# Sixteen Candidates for a Minibinder Against an IrrE N-terminal-like Domain-Containing Protein

The target is a bacterial IrrE N-terminal-like domain-containing protein.

Target sequence: MMFGQGPLKGFRVPPLGVADIRRTAMRTREALGLTFPIDLGAFLEKLSTYLITLDVLEDGANGLPTGVEACWIPESLTLCLTEQVYEKACRNDPRSLFTVFHELGHALLGHRRTLNREPVGGAEIKTFEDSEWQANQFAAEILMPVDEIKYRGLRTGDDLADAFGVSTEAARIRVDRLKRRGEM

Starting design of the binder: KKDLLRVLLQAISDSPVIQAVLREHGVSDEDVEEAVVEFIKEQKGKGKSPREIVREFLRAVETDNTLFSRFRDSPAFVNFVAFFLALVLADLD

Co-folded model of the target and the binder:
Amino acid sequence: MMFGQGPLKGFRVPPLGVADIRRTAMRTREALGLTFPIDLGAFLEKLSTYLITLDVLEDGANGLPTGVEACWIPESLTLCLTEQVYEKACRNDPRSLFTVFHELGHALLGHRRTLNREPVGGAEIKTFEDSEWQANQFAAEILMPVDEIKYRGLRTGDDLADAFGVSTEAARIRVDRLKRRGEM
Amino acid sequence: KKDLLRVLLQAISDSPVIQAVLREHGVSDEDVEEAVVEFIKEQKGKGKSPREIVREFLRAVETDNTLFSRFRDSPAFVNFVAFFLALVLADLD
């Protein structure tokens, strides 16, 4: 019997801790040449340079299921976004930044995808075995890297939000978690 | 100067997800790294474009009796290698 925490959003995957996810995120940051703050619109335009397909789907019944903003299709190396997410990304919306890198987390952590919004039979999934938690952690690690936080001397959620272009809420959560781990 | 092939090989070596898949299939990371390098060399020698090479990798996973086809049902391996392969090839453009 395995216990999960947080909202049940994904399916059970092999467990990964923060250090494992951070290592993958930092290798990805290096490979993509990411600099901060990230220009999300420019990044999405550049996806064809990486030979990865970006597919923007109309809202409604012919696109992604209700409540699903994005997905990753491993068989065709395709990132799917709703029109709403894509339009916000072109305006550098901080939530869209997190949404995009959340989906890339599924890709780079090797998650097999069924639609994220479906419950998994009501069974509890431990946090570190939850595919959605892992993807969220990946996004937090790659968008708000500890080494960059330390290098720039950033201390507050407002500092992180300003430096990385993420939402104040995501930045404050990141700061709280880093402090609990003794990394800030 | 960025050596993206070296970054790819290091990413394979450092990924606990990929290493677990390799152990499950009894394949060393050196064998996979050599196979990826030889695959790129072979496809470029055939005059394939970067996009064609990425497509040929996905096809090799699905249809050929190659080292890669052993991982057909391991999305961790396929996604990781294909993503980083695409990055390496895009840099060469």

Nothing here was measured in a laboratory: the structures are computed, and each effect is called from a structure prediction model's own scoring of the interface.

1. The first candidate carries Asn79Val, in helix 6 of the binder, and is compared with the template, here the starting design. By the model, it is much less likely to bind, so the template stands. In the template, Asn79 rests against Pro74 of the target. The model does not place the new valine with any confidence, so its contacts cannot be read. One plausible reason for the drop is that valine gives up the polar amide of asparagine and offers only hydrocarbon in its place.

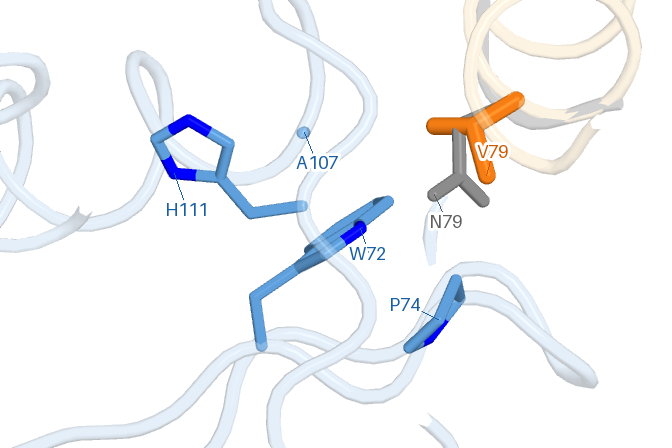
Close-up of Asn79Val, with the old side chain in gray, the new one in orange and target residues Trp72, Pro74, Ala107 and His111 in blue. These views use one predicted model apiece and draw its polar contacts as dashes; a bond that most other predictions lack is treated as absent in the text.

2. The next candidate has Leu4Ile, in helix 1 of the binder. The model rates it less likely to bind than the template, which is kept. Neither leucine nor isoleucine has a steady contact with the target here. Elsewhere, the binder's Phe83 gains a contact with Leu51 of the target, while the binder's Ala82 loses one with Leu77. These small shifts do not explain the result; the two side chains are equally greasy and differ only in shape.

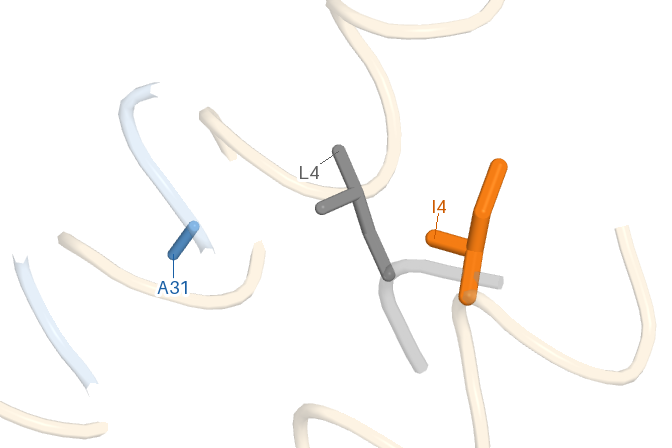
Close-up of Leu4Ile, with target residue Ala31.

3. Ala76Thr, in helix 6, defines the third candidate. It is less likely to bind, by the model, and the template is unchanged. Ala76 sits against Gly110 of the target, a meeting of two very small residues. The threonine has no reliable predicted position. Since it is both larger and more polar than alanine, crowding beside the glycine is a reasonable inference, though not one the contacts can confirm.

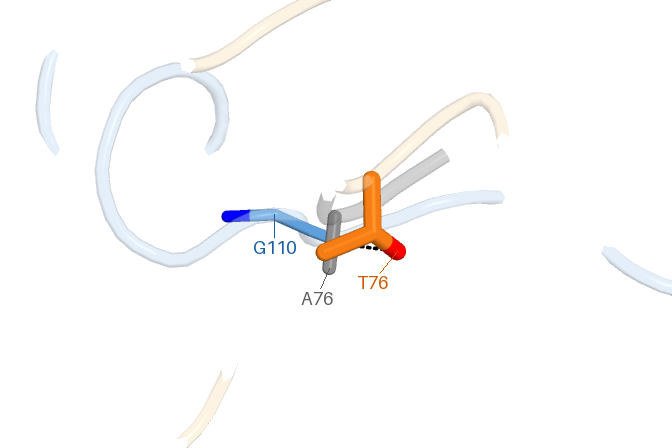
Close-up of Ala76Thr, with target residue Gly110.

4. In helix 4, the candidate replaces a long, charged side chain with a broad aromatic one: Arg51Trp. The model considers it much less likely to bind, and the template remains as it was. The binder's Arg51 lies along Leu51 of the target, whereas the tryptophan cannot be placed confidently. The substitution removes a positive charge and adds a rigid ring system, and either change may be at fault.

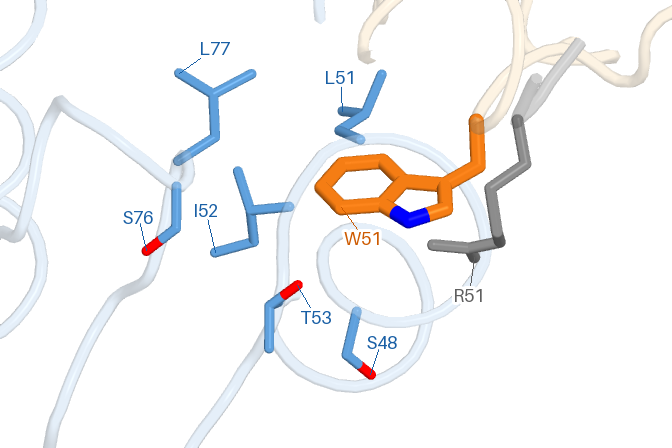
Close-up of Arg51Trp, with target residues Ser48, Leu51, Ile52, Thr53, Ser76 and Leu77.

5. Leu87Ala, in helix 6, trims a large hydrophobic side chain to a single methyl group. By the model, this candidate is much more likely to bind than the template, and it becomes the new template. Leu87 touches Ala31, Leu32 and Tyr50 of the target; Ala87 keeps the first two and gives up the tyrosine. Meanwhile the binder's Gln10 gains a hydrogen bond to Arg27 of the target. The smaller side chain probably relieves crowding, which would fit a gain that comes despite a lost contact.

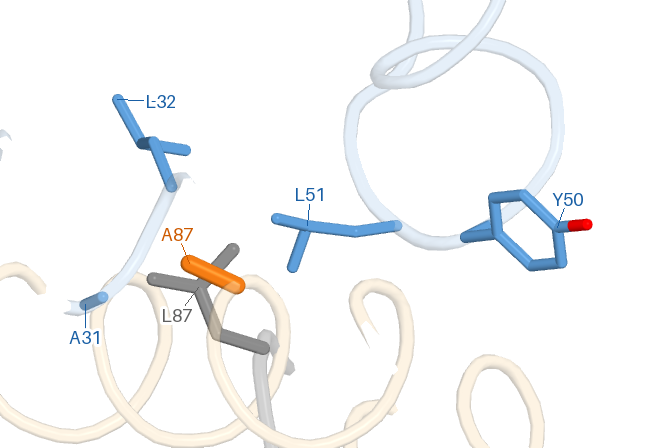
Close-up of Leu87Ala, with target residues Ala31, Leu32, Tyr50 and Leu51.

6. With Ala87 in place, the next candidate adds Phe80Val, also in helix 6. It is less likely to bind, in the model's estimate, and is not carried forward. Both phenylalanine and valine rest on Leu108 of the target, so that contact survives in name. Valine is smaller and has no aromatic ring, and presumably covers less of the leucine. Contacts in other parts of the binder also go: Gln10 loses its hydrogen bond to Arg27, Ala11 its contact with Arg27, and Val17 its contact with Leu16.

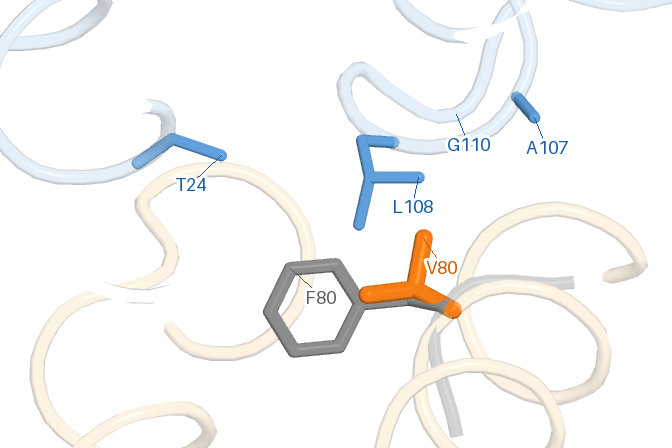
Close-up of Phe80Val, with target residues Thr24, Ala107, Leu108 and Gly110.

7. Val17Ala makes a small cut in helix 2. The model finds the candidate much less likely to bind, and the template holds. Val17 is in contact with Leu16 and Leu109 of the target. Alanine loses the first and keeps only a marginal touch on the second. The likely reason is simple: alanine has too little hydrophobic surface to reach both leucines.

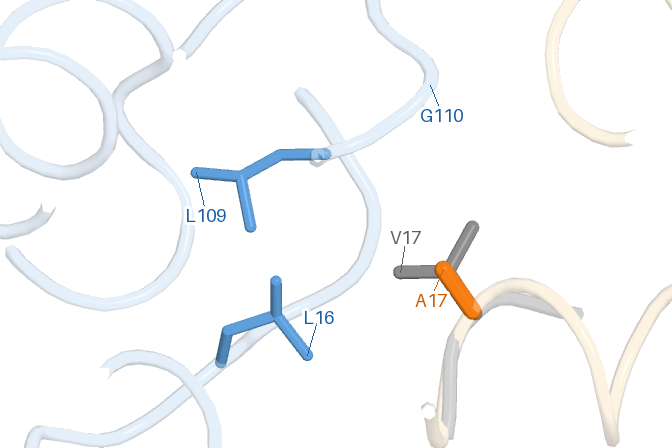
Close-up of Val17Ala, with target residues Leu16, Leu109 and Gly110.

8. Phe83Tyr, in helix 6, adds one hydroxyl group to an aromatic ring. That candidate is much less likely to bind, according to the model, and the template stays. Phe83 contacts Thr28, Leu32 and Leu108 of the target, a mostly greasy setting. The tyrosine has no confident position. A polar hydroxyl is probably unwelcome among those leucines, although the uncertain placement leaves this as inference.

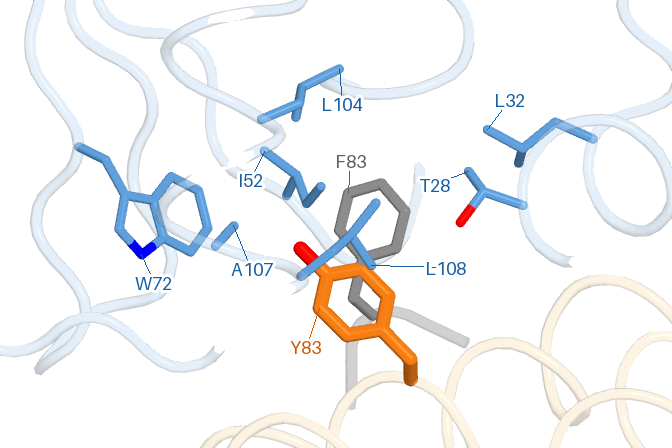
Close-up of Phe83Tyr, with target residues Thr28, Leu32, Ile52, Trp72, Leu104, Ala107 and Leu108.

9. Another helix 6 candidate carries Ala86Pro. Its predicted chance of binding is much lower than the template's, and it is set aside. Ala86 sits against Leu51 of the target, while the proline is not confidently placed. Proline is poorly tolerated in the middle of a helix, so the substitution may well disturb the helix itself as well as this one contact.

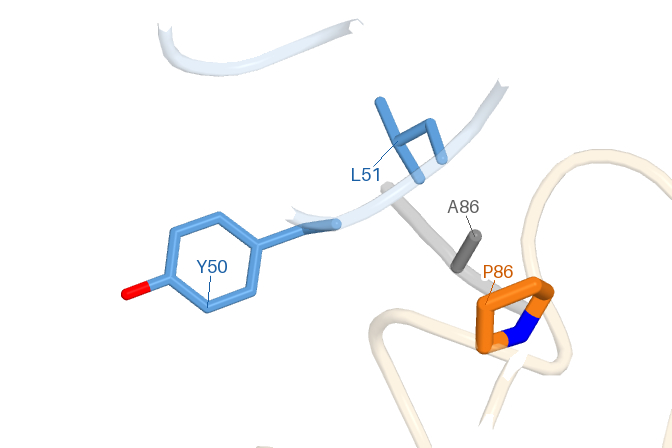
Close-up of Ala86Pro, with target residues Tyr50 and Leu51.

10. Arg72Lys lies in a loop of the binder. The model judges this candidate more likely to bind than the template, and it is adopted as the new one. Neither arginine nor lysine makes a steady contact with the target, and no other contact is seen to change. The positive charge is retained, but the contacts offer no explanation for the gain.

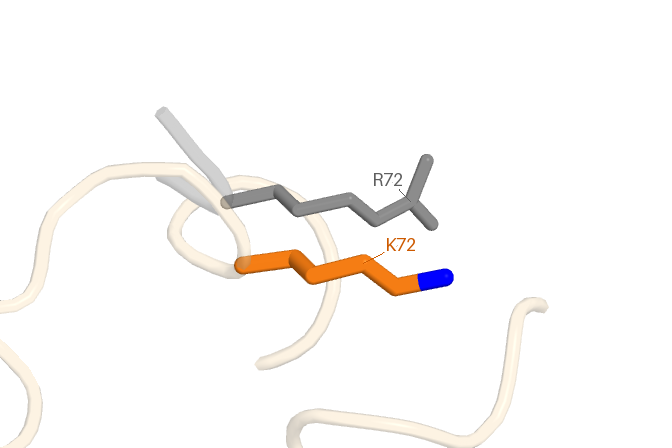
Close-up of Arg72Lys, with no target residue close enough to be drawn.

11. On the template that now holds Ala87 and Lys72, a candidate tests Leu67Ile in helix 5. It is about as likely to bind, by the model, and the template is retained. Position 67 has no steady target contact with either side chain. The binder's Val88 loses its contact with Ala31 of the target, apparently at little cost. Leucine and isoleucine are alike in size and greasiness, which suits a neutral result.

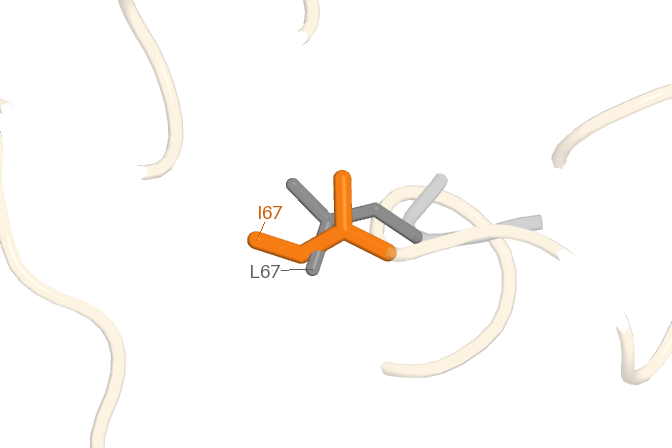
Close-up of Leu67Ile, with no target residue close enough to be drawn.

12. Ala20Arg puts a long, positively charged side chain in helix 2. The model sees essentially no change in the likelihood of binding, and the template is not replaced. Ala20 has no steady partner; Arg20 reaches Pro14 of the target. The binder's Asp14 also gains a contact with the target's Arg27. Proline offers no charge to pair with arginine, which may be why the added contact brings no predicted benefit.

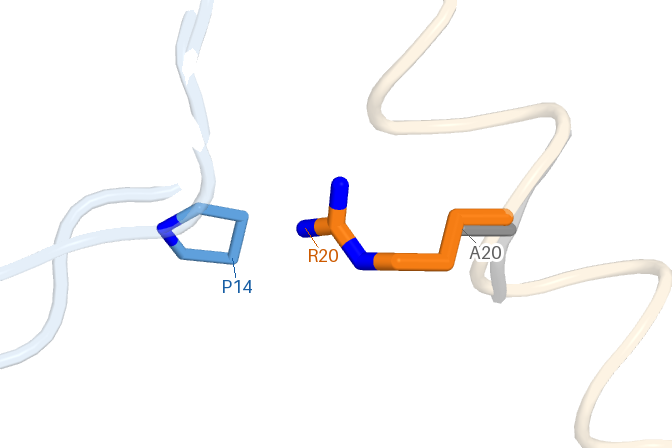
Close-up of Ala20Arg, with target residue Pro14.

13. Phe80Val returns, this time alongside Lys72. The candidate is much less likely to bind, by the model, and the template is kept. Valine again rests on Leu108 of the target. The binder's Arg6 gains a salt bridge with Glu30, and Asp14 a contact with Arg27. Against that, Gln10 loses its hydrogen bond to Arg27, Ala11 its contact with the same residue, and Arg51 its hydrogen bond to the backbone of Thr49. As before, the loss of aromatic bulk is the likeliest cause.

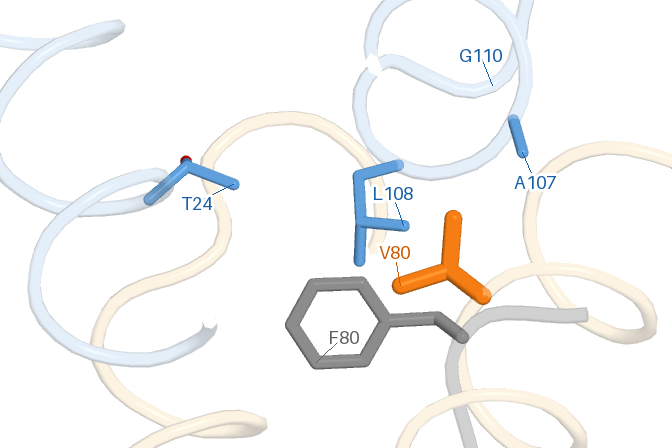
Close-up of Phe80Val on the later template, with target residues Thr24, Ala107, Leu108 and Gly110.

14. Ala86Ser revisits position 86 with a side chain only slightly larger than alanine, but polar. The model makes this candidate much less likely to bind, and the template continues. Serine keeps the contact with Leu51 of the target. Nearby in helix 6, however, Asn79 loses a hydrogen bond to Trp72 and Phe80 its contact with Leu108. A hydroxyl facing a leucine gains little, which may be part of the reason.

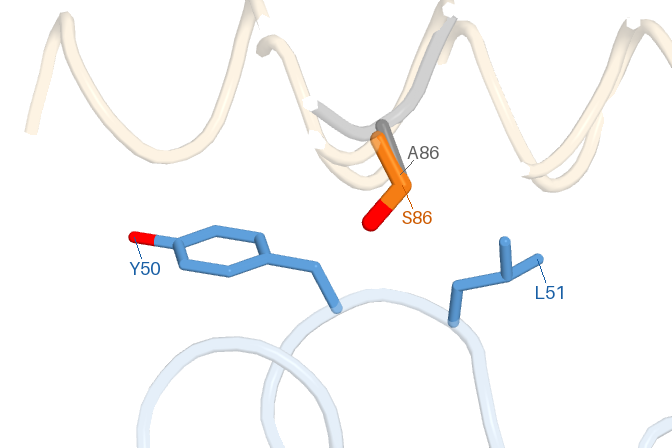
Close-up of Ala86Ser, with target residues Tyr50 and Leu51.

15. Ala86Leu tries the same position with a larger, fully hydrophobic side chain. Again the candidate is much less likely to bind, as the model scores it, and the template is unchanged. The leucine has no confident position, so nothing can be said about its contacts. As it is greasy like alanine, its extra bulk is the natural suspect.

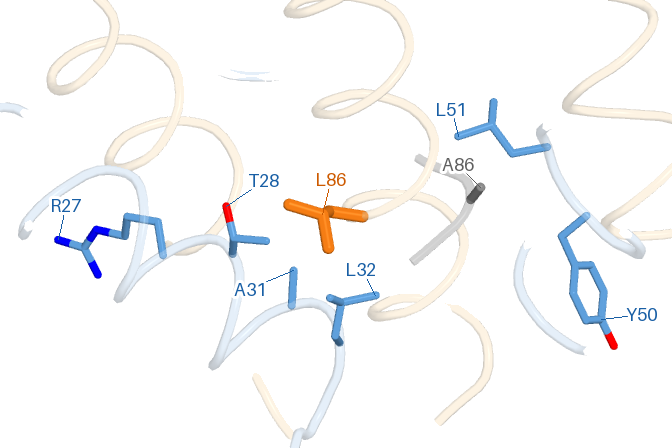
Close-up of Ala86Leu, laid onto the earlier design's pose, with target residues Arg27, Thr28, Ala31, Leu32, Tyr50 and Leu51.

16. Asp91Glu, near the end of helix 6, lengthens an acidic side chain by one carbon. The candidate is about as likely to bind as the template, by the model, and does not replace it. Asp91 makes only a marginal contact with Lys46 of the target, whereas Glu91 forms a salt bridge with it. The charges match well, yet the new pairing brings no clear predicted gain, perhaps because it is exposed to water.

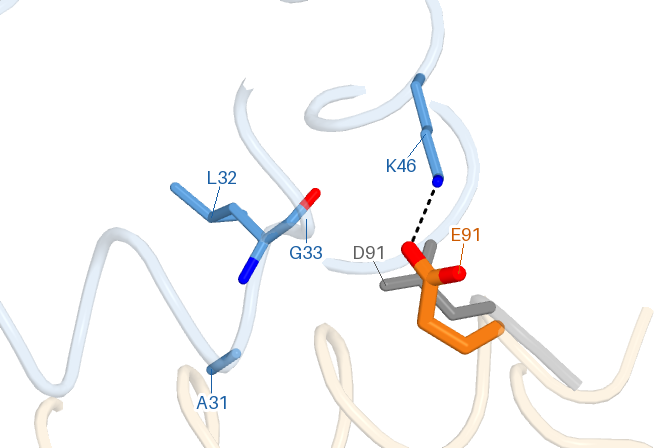
Close-up of Asp91Glu, with target residues Ala31, Leu32, Gly33 and Lys46.

The best design overall is therefore the starting design with Leu87Ala plus Arg72Lys, and the model rates it much more likely to bind than the start.

Final design: KKDLLRVLLQAISDSPVIQAVLREHGVSDEDVEEAVVEFIKEQKGKGKSPREIVREFLRAVETDNTLFSRFKDSPAFVNFVAFFLAAVLADLD

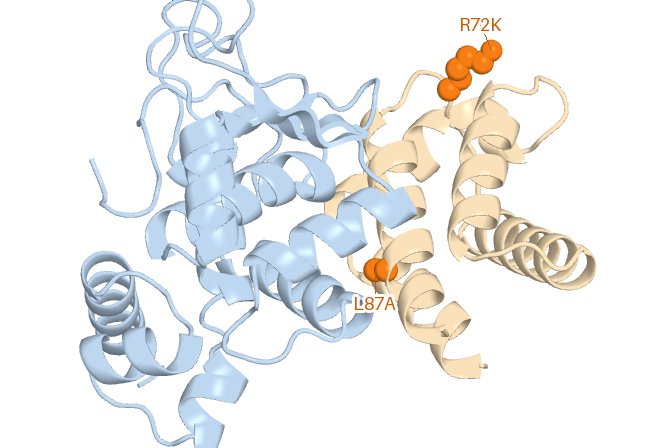
The whole final complex, with the target in pale blue, the binder in pale orange and the side chains that differ from the start as orange spheres.

What this target wants, as far as the predictions go, is a helix that presents large aromatic groups at some positions and very small residues at others. In helix 6 of the binder, Phe83 meets Thr28, Leu32, Leu47, Leu51 and Leu108 of the target, and Phe80 meets Leu108. The predictions favor phenylalanine at both: valine fares worse at 80 on two templates, and tyrosine fares much worse at 83.

Between and beside these rings, small side chains are favored. Ala87 fits against Ala31 and Leu32 better than leucine does. Ala86, against Leu51, is preferred to proline, serine and leucine alike, which points to a residue both small and nonpolar. Ala76, beside Gly110, is preferred to threonine, the only alternative tried.

At the edges, other chemistry serves. Val17 in helix 2 covers Leu16 and Leu109, and alanine appears too small for that. Asn79 is predicted to hydrogen-bond to Trp72 and to the backbone of Pro74, and valine cannot replace it. Arg51 is predicted to hydrogen-bond to the backbone of Thr49, and tryptophan is a poor substitute. Gln10 and Asp14 both engage Arg27, but neither was varied, so their importance is untested.

The predictions advise against adding bulk at the small positions, polar groups among the leucines, or proline within helix 6. They also caution against counting contacts: Arg20 and Glu91 each gain one without a clear benefit, while Lys72 helps without touching the target, for reasons that remain open.